# Nanobody replacements against a DUF1488 family protein

The target is a DUF1488 family protein from Sphingomonas gei.

Target sequence: MTADQLEIDTRSVFDNIDARQVEFEAEVDGDDYQFAVQYSVLEALTGEAPDGDAEIKFNQMIDAVKDASLAALSRDSDREIIVVSENDLDQ

Starting nanobody, numbered sequentially along the chain: QVQLVESGGGLVQPGRSLRLSCAASGYTGIFGAMAWYRQAPGKQRELVASINRQGRTHYADSVKGRFTISRDNGKNTVYLQMNSLKPEDTAVYYCNVVLEDYWGQGTQVTVSS

Backbone model:
Amino acid sequence: MTADQLEIDTRSVFDNIDARQVEFEAEVDGDDYQFAVQYSVLEALTGEAPDGDAEIKFNQMIDAVKDASLAALSRDSDREIIVVSENDLDQ
Amino acid sequence: QVQLVESGGGLVQPGRSLRLSCAASGYTGIFGAMAWYRQAPGKQRELVASINRQGRTHYADSVKGRFTISRDNGKNTVYLQMNSLKPEDTAVYYCNVVLEDYWGQGTQVTVSS
């Protein structure tokens, strides 16, 4: 129940173009975590690769991004940065 | 508390230019990604251009090469330079702070011969 409450710090959202990922900080169950959502996740969700609009796509698909981020956290919560990949979408 | 105010719209002839401004108040930091959207009567609101905090831009295909988005972080202001205006650009233009869901009231742009 509480693991599906991911609260993004919207001011932390950063489009890391060189790494091809959107980075953000979020709170889950009172703990702070660092996430990196790969561009491939945003492309899978929207049908188009980010090209200067990664934050638009991130926001457009925010509910799916949150779900995938929680899935990634559940798999490997011990990392400094939780990388969200296509494998974390739906199952 | 955060307010976005668009300005610079008007009635112009095809081929002319307009410069839109969006001034933000009530916020003490630098906004993340900001965008211009437009909505013509009877149509869905569509993205025109966006610019992130680092200055990376994106444009809708219909305006690429004609419109330029820019920002002045020191003034919390985003601009849209619209060149070579066409009747199809007629719409209400809105500025938006993408992740914060802040919107302005809109400014009308009408391109008519």

All structures and binding outcomes here are computational predictions, and none comes from an assay.

## Trial 1: H58Y

Problem: Can H58Y be ordered without an expected loss of binding?

Solution: No, binding likely drops sharply. In the parent sequence, here the starting nanobody, H58 of CDR2 hydrogen-bonds to the backbone of target D51 and rests against G52 and D53 in the same loop. The tyrosine variant has no reliable pose. Its longer side chain may not fit this arrangement, and it is set aside.

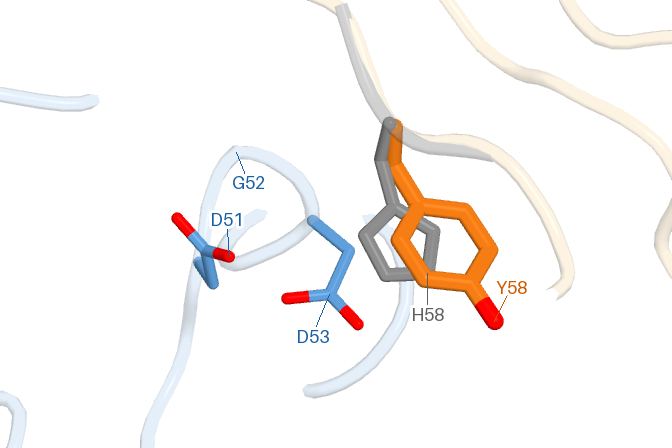
H58Y overlaid on the earlier pose near target D51, G52 and D53, with the old side chain gray, the new one orange and target residues blue. Dashes in these pictures mark polar contacts in a single prediction; only those that persist from model to model count as bonds in the text.

## Trial 2: A33V

Problem: What happens to predicted binding in the A33V variant?

Solution: It likely stays put. Binder A33, in CDR1, lies against E55 of a target helix. Valine also reaches target I56, and binder N52 gains a hydrogen bond to E55. The two extra methyl groups seem to fit without a clear benefit, so the parent sequence stands.

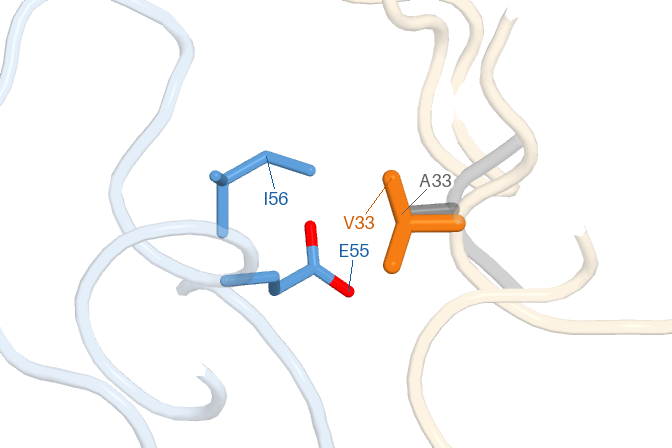
A33V beside target E55 and I56.

## Trial 3: A33I

Problem: Choose one label for the predicted effect of A33I: beneficial, detrimental, or neutral.

Solution: Detrimental, by a wide margin. Alanine touches target E55, but with isoleucine the complex cannot be modelled with confidence. One carbon more than valine may be too much for the space beside the helix. Alanine stays.

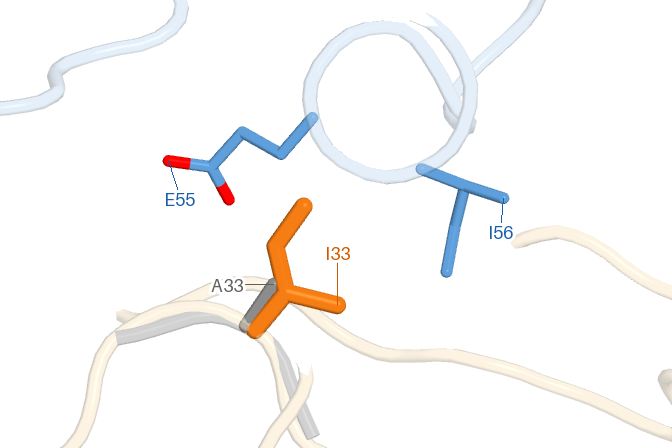
A33I overlaid on the earlier pose near target E55 and I56.

## Trial 4: S50L

Problem: Classify predicted binding after S50L as increased, decreased, or unchanged.

Solution: Greatly decreased. The small CDR2 residue S50 sits against target I56, and the leucine variant yields no dependable pose. Leucine could suit such a nonpolar neighbor chemically, so crowding is a plausible cause. Serine stays.

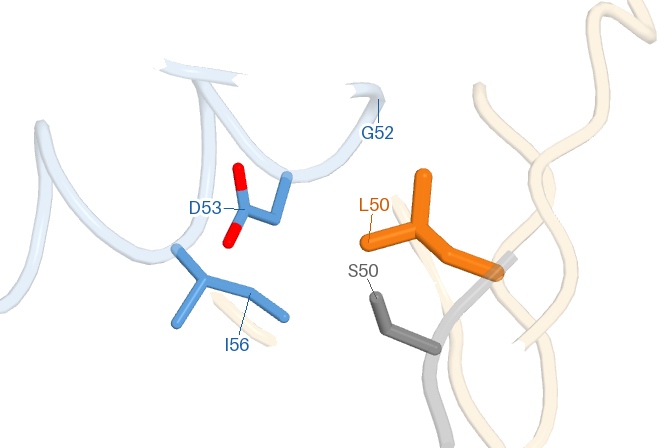
S50L with target G52, D53 and I56.

## Trial 5: E100D

Problem: Is the E100D variant predicted to bind the target worse?

Solution: No, better. E100, in CDR3, hydrogen-bonds to target T10 and forms a salt bridge with target R11. The shorter aspartate keeps the hydrogen bond but gives up the bridge. Elsewhere, binder N52 gains a hydrogen bond to target E55, and binder Q54 gains one to the backbone of target D15. A shorter acid may let CDR2 settle more favorably. E100D joins the parent sequence.

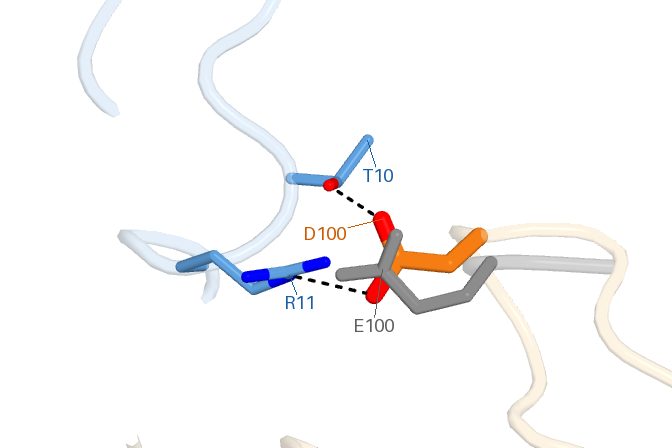
E100D beside target T10 and R11.

## Trial 6: G32D

Problem: Does G32D improve predicted binding?

Solution: No, the variant is expected to bind worse. G32, in CDR1, has no lasting contact with the target. Aspartate puts a negative charge near target E55, so repulsion may contribute to the loss. Glycine stays.

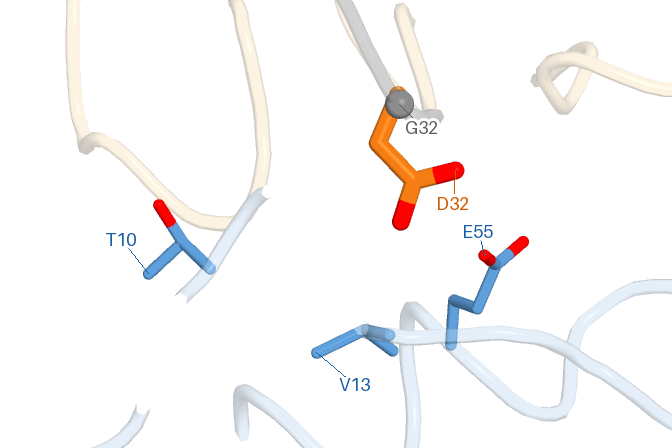
G32D with target T10, V13 and E55.

## Trial 7: A33T

Problem: Can A33T be ordered without an expected loss of binding?

Solution: No, binding likely falls steeply. Threonine keeps alanine's contact with target E55 and adds a hydrogen bond to it. However, binder N52 loses its bond to E55, and binder Q54 loses its bond to the target D15 backbone. Threonine is about the size of valine, which suggests that its hydroxyl is the problem, perhaps by competing with N52. The replacement is dropped.

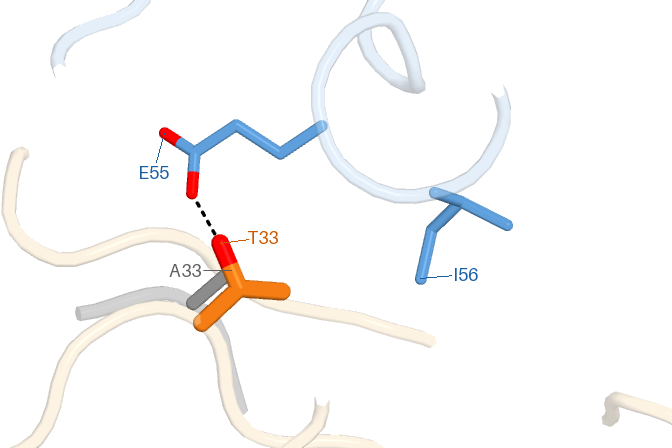
A33T beside target E55 and I56.

## Trial 8: D100T

Problem: What happens to predicted binding in the D100T variant?

Solution: It likely goes far down. Binder D100 hydrogen-bonds to target T10, whereas the threonine variant has no trustworthy pose. Threonine can form hydrogen bonds too, so the missing negative charge near target R11, or the branched shape, may matter. Aspartate stays.

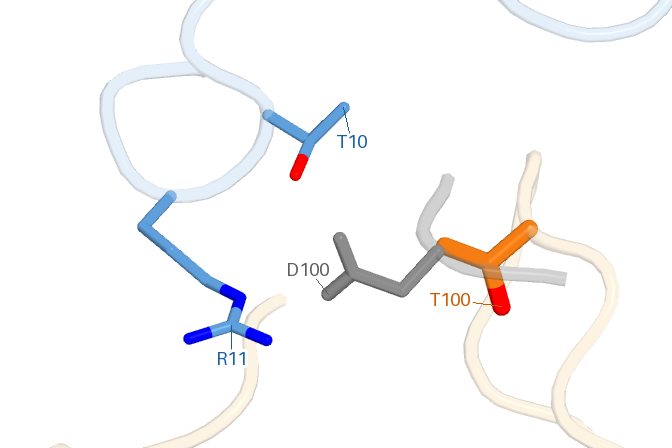
D100T overlaid on the earlier pose near target T10 and R11.

## Trial 9: D100Y

Problem: Choose one label for the predicted effect of D100Y: beneficial, detrimental, or neutral.

Solution: Strongly detrimental. A large, neutral ring replaces the carboxylate that bonds to target T10, and no convincing pose emerges. With glutamate and aspartate accepted but threonine and tyrosine rejected, this position appears to prefer an acid. The parent sequence is unchanged.

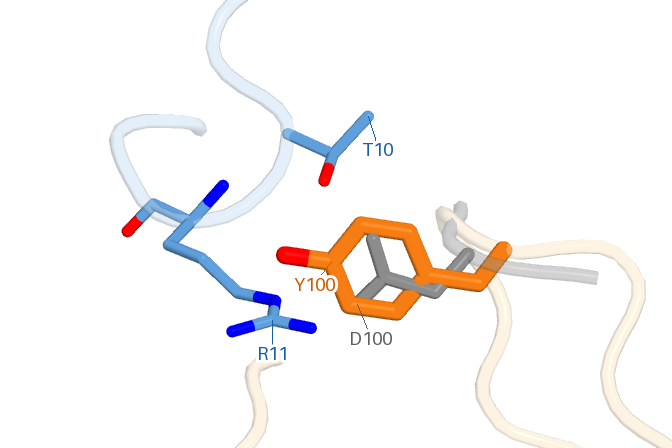
D100Y overlaid on the earlier pose near target T10 and R11.

## Trial 10: H58R

Problem: Classify predicted binding after H58R as increased, decreased, or unchanged.

Solution: Sharply decreased. Binder H58 bonds to the target D51 backbone and touches D53. A positive charge might seem to suit those two aspartates, yet the arginine variant cannot be placed reliably. Its long, flexible chain may match the loop less well than a ring does. Histidine stays.

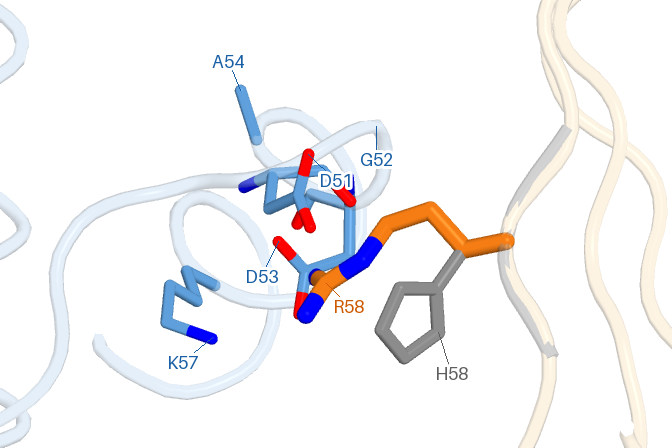
H58R overlaid on the earlier pose near target D51, G52, D53, A54 and K57.

## Trial 11: Y27W

Problem: Is the Y27W variant predicted to bind the target worse?

Solution: Yes, worse. Y27, in CDR1, both leans on target R11 and hydrogen-bonds to it. Tryptophan keeps the packing but loses the bond. The loss may matter here because no new contact makes up for it. Tyrosine stays.

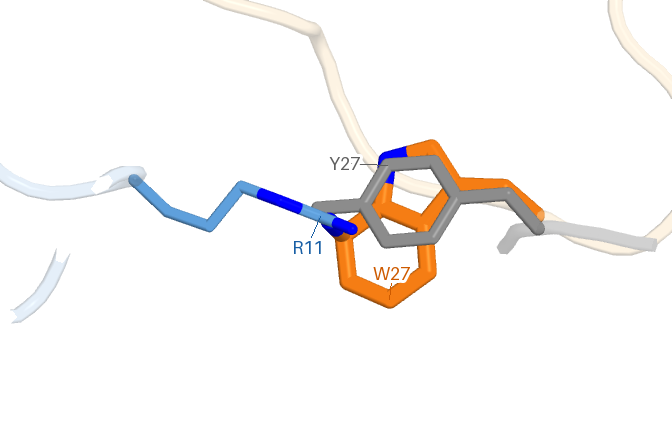
Y27W beside target R11.

## Trial 12: A33H

Problem: Does A33H improve predicted binding?

Solution: No, the variant is expected to bind much worse. Alanine's contact with target E55 gives way to a complex with no settled pose. Histidine is both larger and more polar, and the isoleucine and threonine results suggest that either property can be costly here. It is not retained.

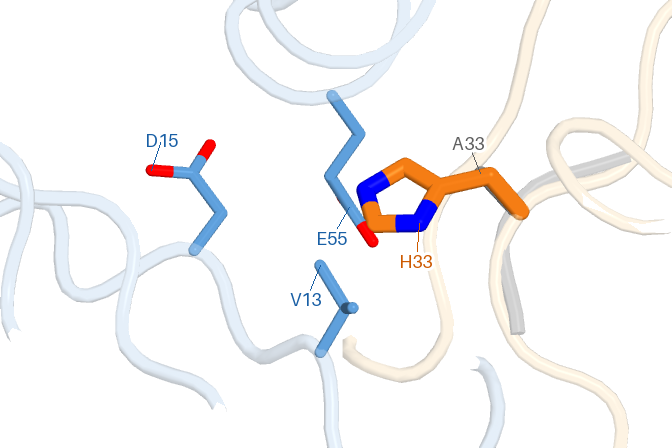
A33H overlaid on the earlier pose near target V13, D15 and E55.

## Trial 13: R56I

Problem: Can R56I be ordered without an expected loss of binding?

Solution: Yes, binding should improve. In the parent sequence, R56 of CDR2 lies against target I17 and G52, and its starting salt bridge to target D51 is already absent. Isoleucine keeps both contacts, plausibly covering this nonpolar patch without the cost of shielding a charge from water. The gain comes even though binder V98 loses its backbone hydrogen bond to target N59. The parent sequence now carries R56I+E100D.

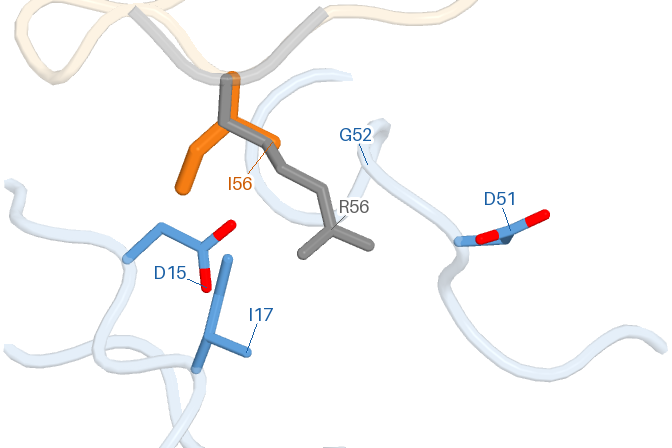
R56I with target D15, I17, D51 and G52.

## Trial 14: G32D

Problem: What happens to predicted binding when G32D is made in this parent sequence?

Solution: It likely stays about the same. Where glycine has no stable contact, aspartate again approaches the like charge of target E55. Binder Q54 and I56 gain contacts with target D15, while binder Y27 loses both its packing and its hydrogen bond with target R11. These shifts may balance out, showing that the cost of a nearby like charge can depend on context. G32D is not carried forward.

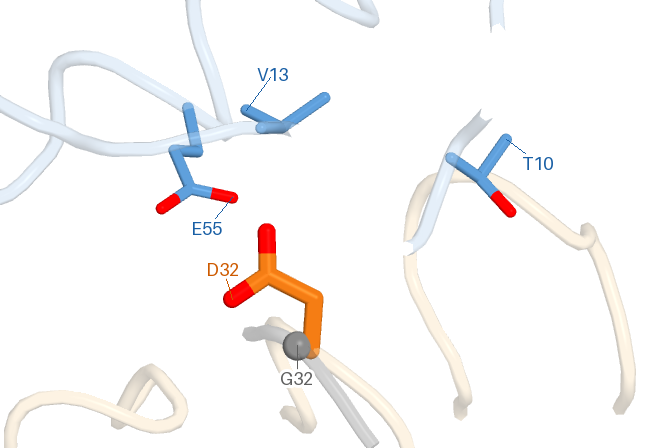
G32D with target T10, V13 and E55.

## Trial 15: Y27S+Q54N+I56F

Problem: Choose one label for the predicted effect of Y27S+Q54N+I56F: beneficial, detrimental, or neutral.

Solution: Detrimental. Binder S27 keeps a hydrogen bond to target R11 but lacks tyrosine's packing. In CDR2, N54 preserves glutamine's contact with target F14 and its bond to the D15 backbone, while F56 still touches target I17 but no longer G52.

Elsewhere, the binder's T28 backbone bonds to R11, its F31 rests on R11, and its N52 bonds to D15. The lost packing may outweigh these gains, but no single replacement can be blamed. None is kept.

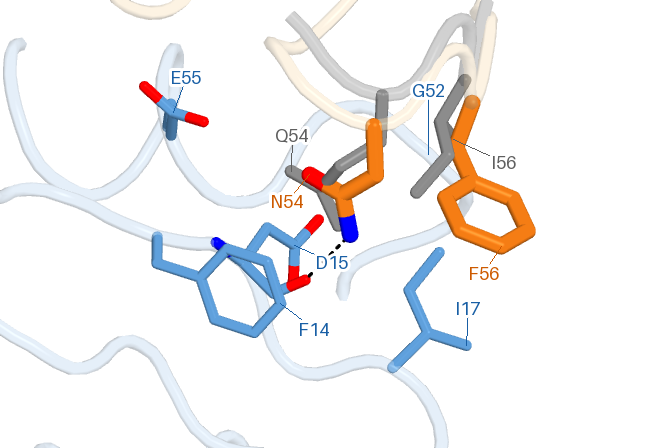
I56F+Q54N with target F14, D15, I17, G52 and E55.

## Trial 16: Q54Y

Problem: Classify predicted binding after Q54Y as increased, decreased, or unchanged.

Solution: Greatly decreased. Like glutamine, tyrosine contacts F14 on a target strand, but it loses the hydrogen bond to the target D15 backbone. Binder V98 regains its backbone bond to target N59, which is apparently not enough. Both glutamine and asparagine make the D15 bond, suggesting that an amide suits this strand better than a ring. Glutamine stays.

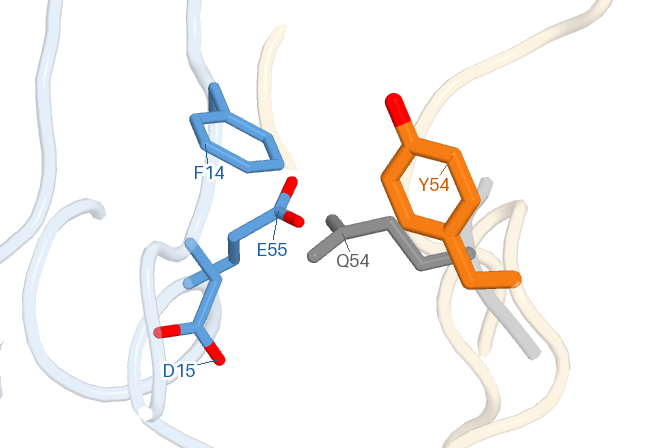
Q54Y with target F14, D15 and E55.

## Trial 17: A33V

Problem: Is A33V predicted to bind the target worse in this parent sequence?

Solution: No, about equally. Valine touches target E55 just as alanine does, this time without reaching target I56. A small nonpolar side chain again seems acceptable, and the parent sequence stands.

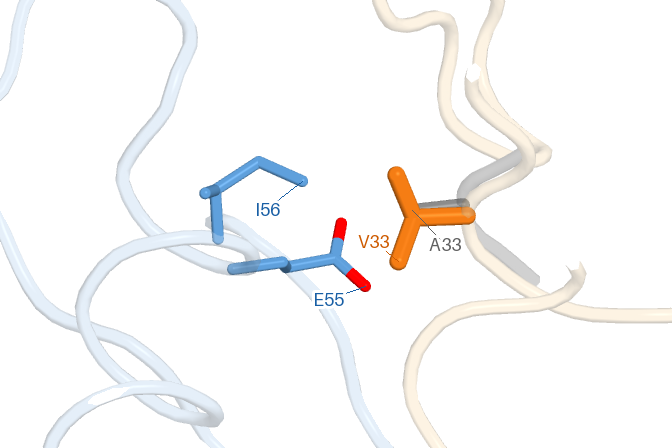
A33V beside target E55 and I56.

## Trial 18: H58L

Problem: Does H58L improve predicted binding?

Solution: No, the variant is expected to bind far worse. Leucine still touches target D53 but loses histidine's contact with G52 and its bond to the D51 backbone. Binder S50 also comes away from target I56.

Binder A33 and V98 gain backbone bonds to target E55 and N59, respectively, and binder Q54 gains contact with target D15. Even so, a poorer fit around the loop and target I56 may dominate. Histidine stays.

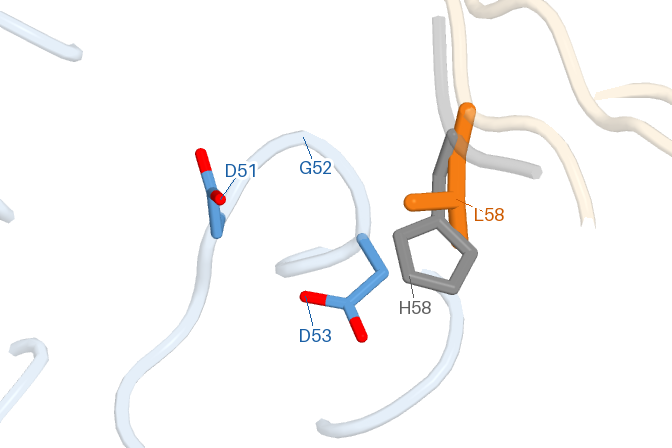
H58L beside target D51, G52 and D53.

## Trial 19: Y27V+A33V+H58Y

Problem: Can Y27V+A33V+H58Y be ordered without an expected loss of binding?

Solution: Yes, binding should improve. Binder V27 only grazes target R11, giving up tyrosine's packing and hydrogen bond. R11 instead gains a bond from the binder's T28 backbone and contact with binder R53. Binder V33 keeps alanine's contact with target E55. Binder Y58 touches target D53 but lacks histidine's G52 contact and D51 backbone bond, while binder Q54 gains contact with target D15.

A33V alone is neutral, and H58Y alone is strongly detrimental in the starting nanobody. The combination may seat the loops differently, but the contacts do not explain why tyrosine is now tolerated, and no single replacement earns the credit. All three enter the parent sequence.

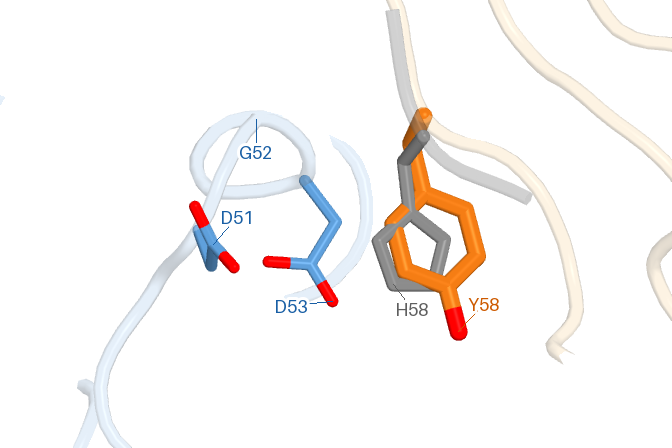
H58Y beside target D51, G52 and D53.

## The resulting design

The best design overall carries Y27V+A33V+R56I+H58Y+E100D. Its interface is modelled with confidence, and it is predicted to bind far better than the starting nanobody.

Final sequence: QVQLVESGGGLVQPGRSLRLSCAASGVTGIFGVMAWYRQAPGKQRELVASINRQGITYYADSVKGRFTISRDNGKNTVYLQMNSLKPEDTAVYYCNVVLDDYWGQGTQVTVSS

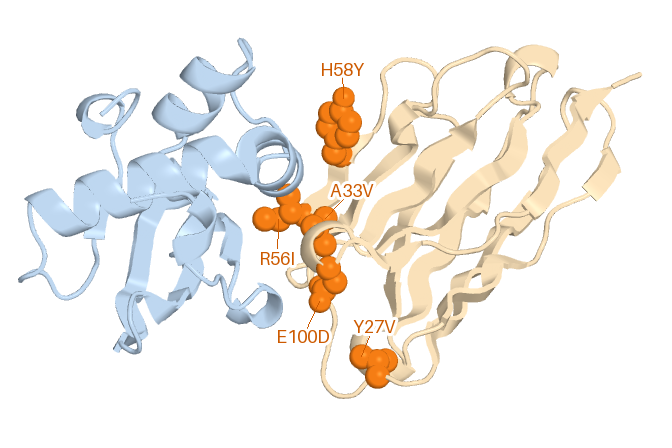
The whole final complex, with the target pale blue, the binder pale orange and the side chains that differ from the start as orange spheres.

## What this target wants from a binder

The predictions favor a nonpolar center. Binder V98 and L99 together cover target T10, V13, I56, F58 and N59, and framework residue L47 meets target I56, although none of these binder positions is varied. Beside them, serine is favored over leucine at binder position 50. Position 33 accepts alanine or valine against target E55, leaving binder N52 to supply the hydrogen bond.

Around that center, the predictions favor an acid at binder position 100, preferably aspartate, bonded to target T10. They also favor glutamine at position 54 for the target F14 and D15 strand, and isoleucine at position 56 against target I17 and G52. Target R11 can be engaged by binder Y27 or, as in the final design, by binder T28, F31 and R53. Position 58 suits histidine against the target loop around D53, with tyrosine favored only in the final combination.

The predictions argue against larger or polar residues at binder position 33, leucine at 50, tyrosine at 54, leucine or arginine at 58, and threonine or tyrosine at 100. Tryptophan at 27 is also unfavorable, and aspartate at 32 is neutral at best. An added hydrogen bond does not guarantee a predicted gain, and a replacement's effect can change with the sequence around it.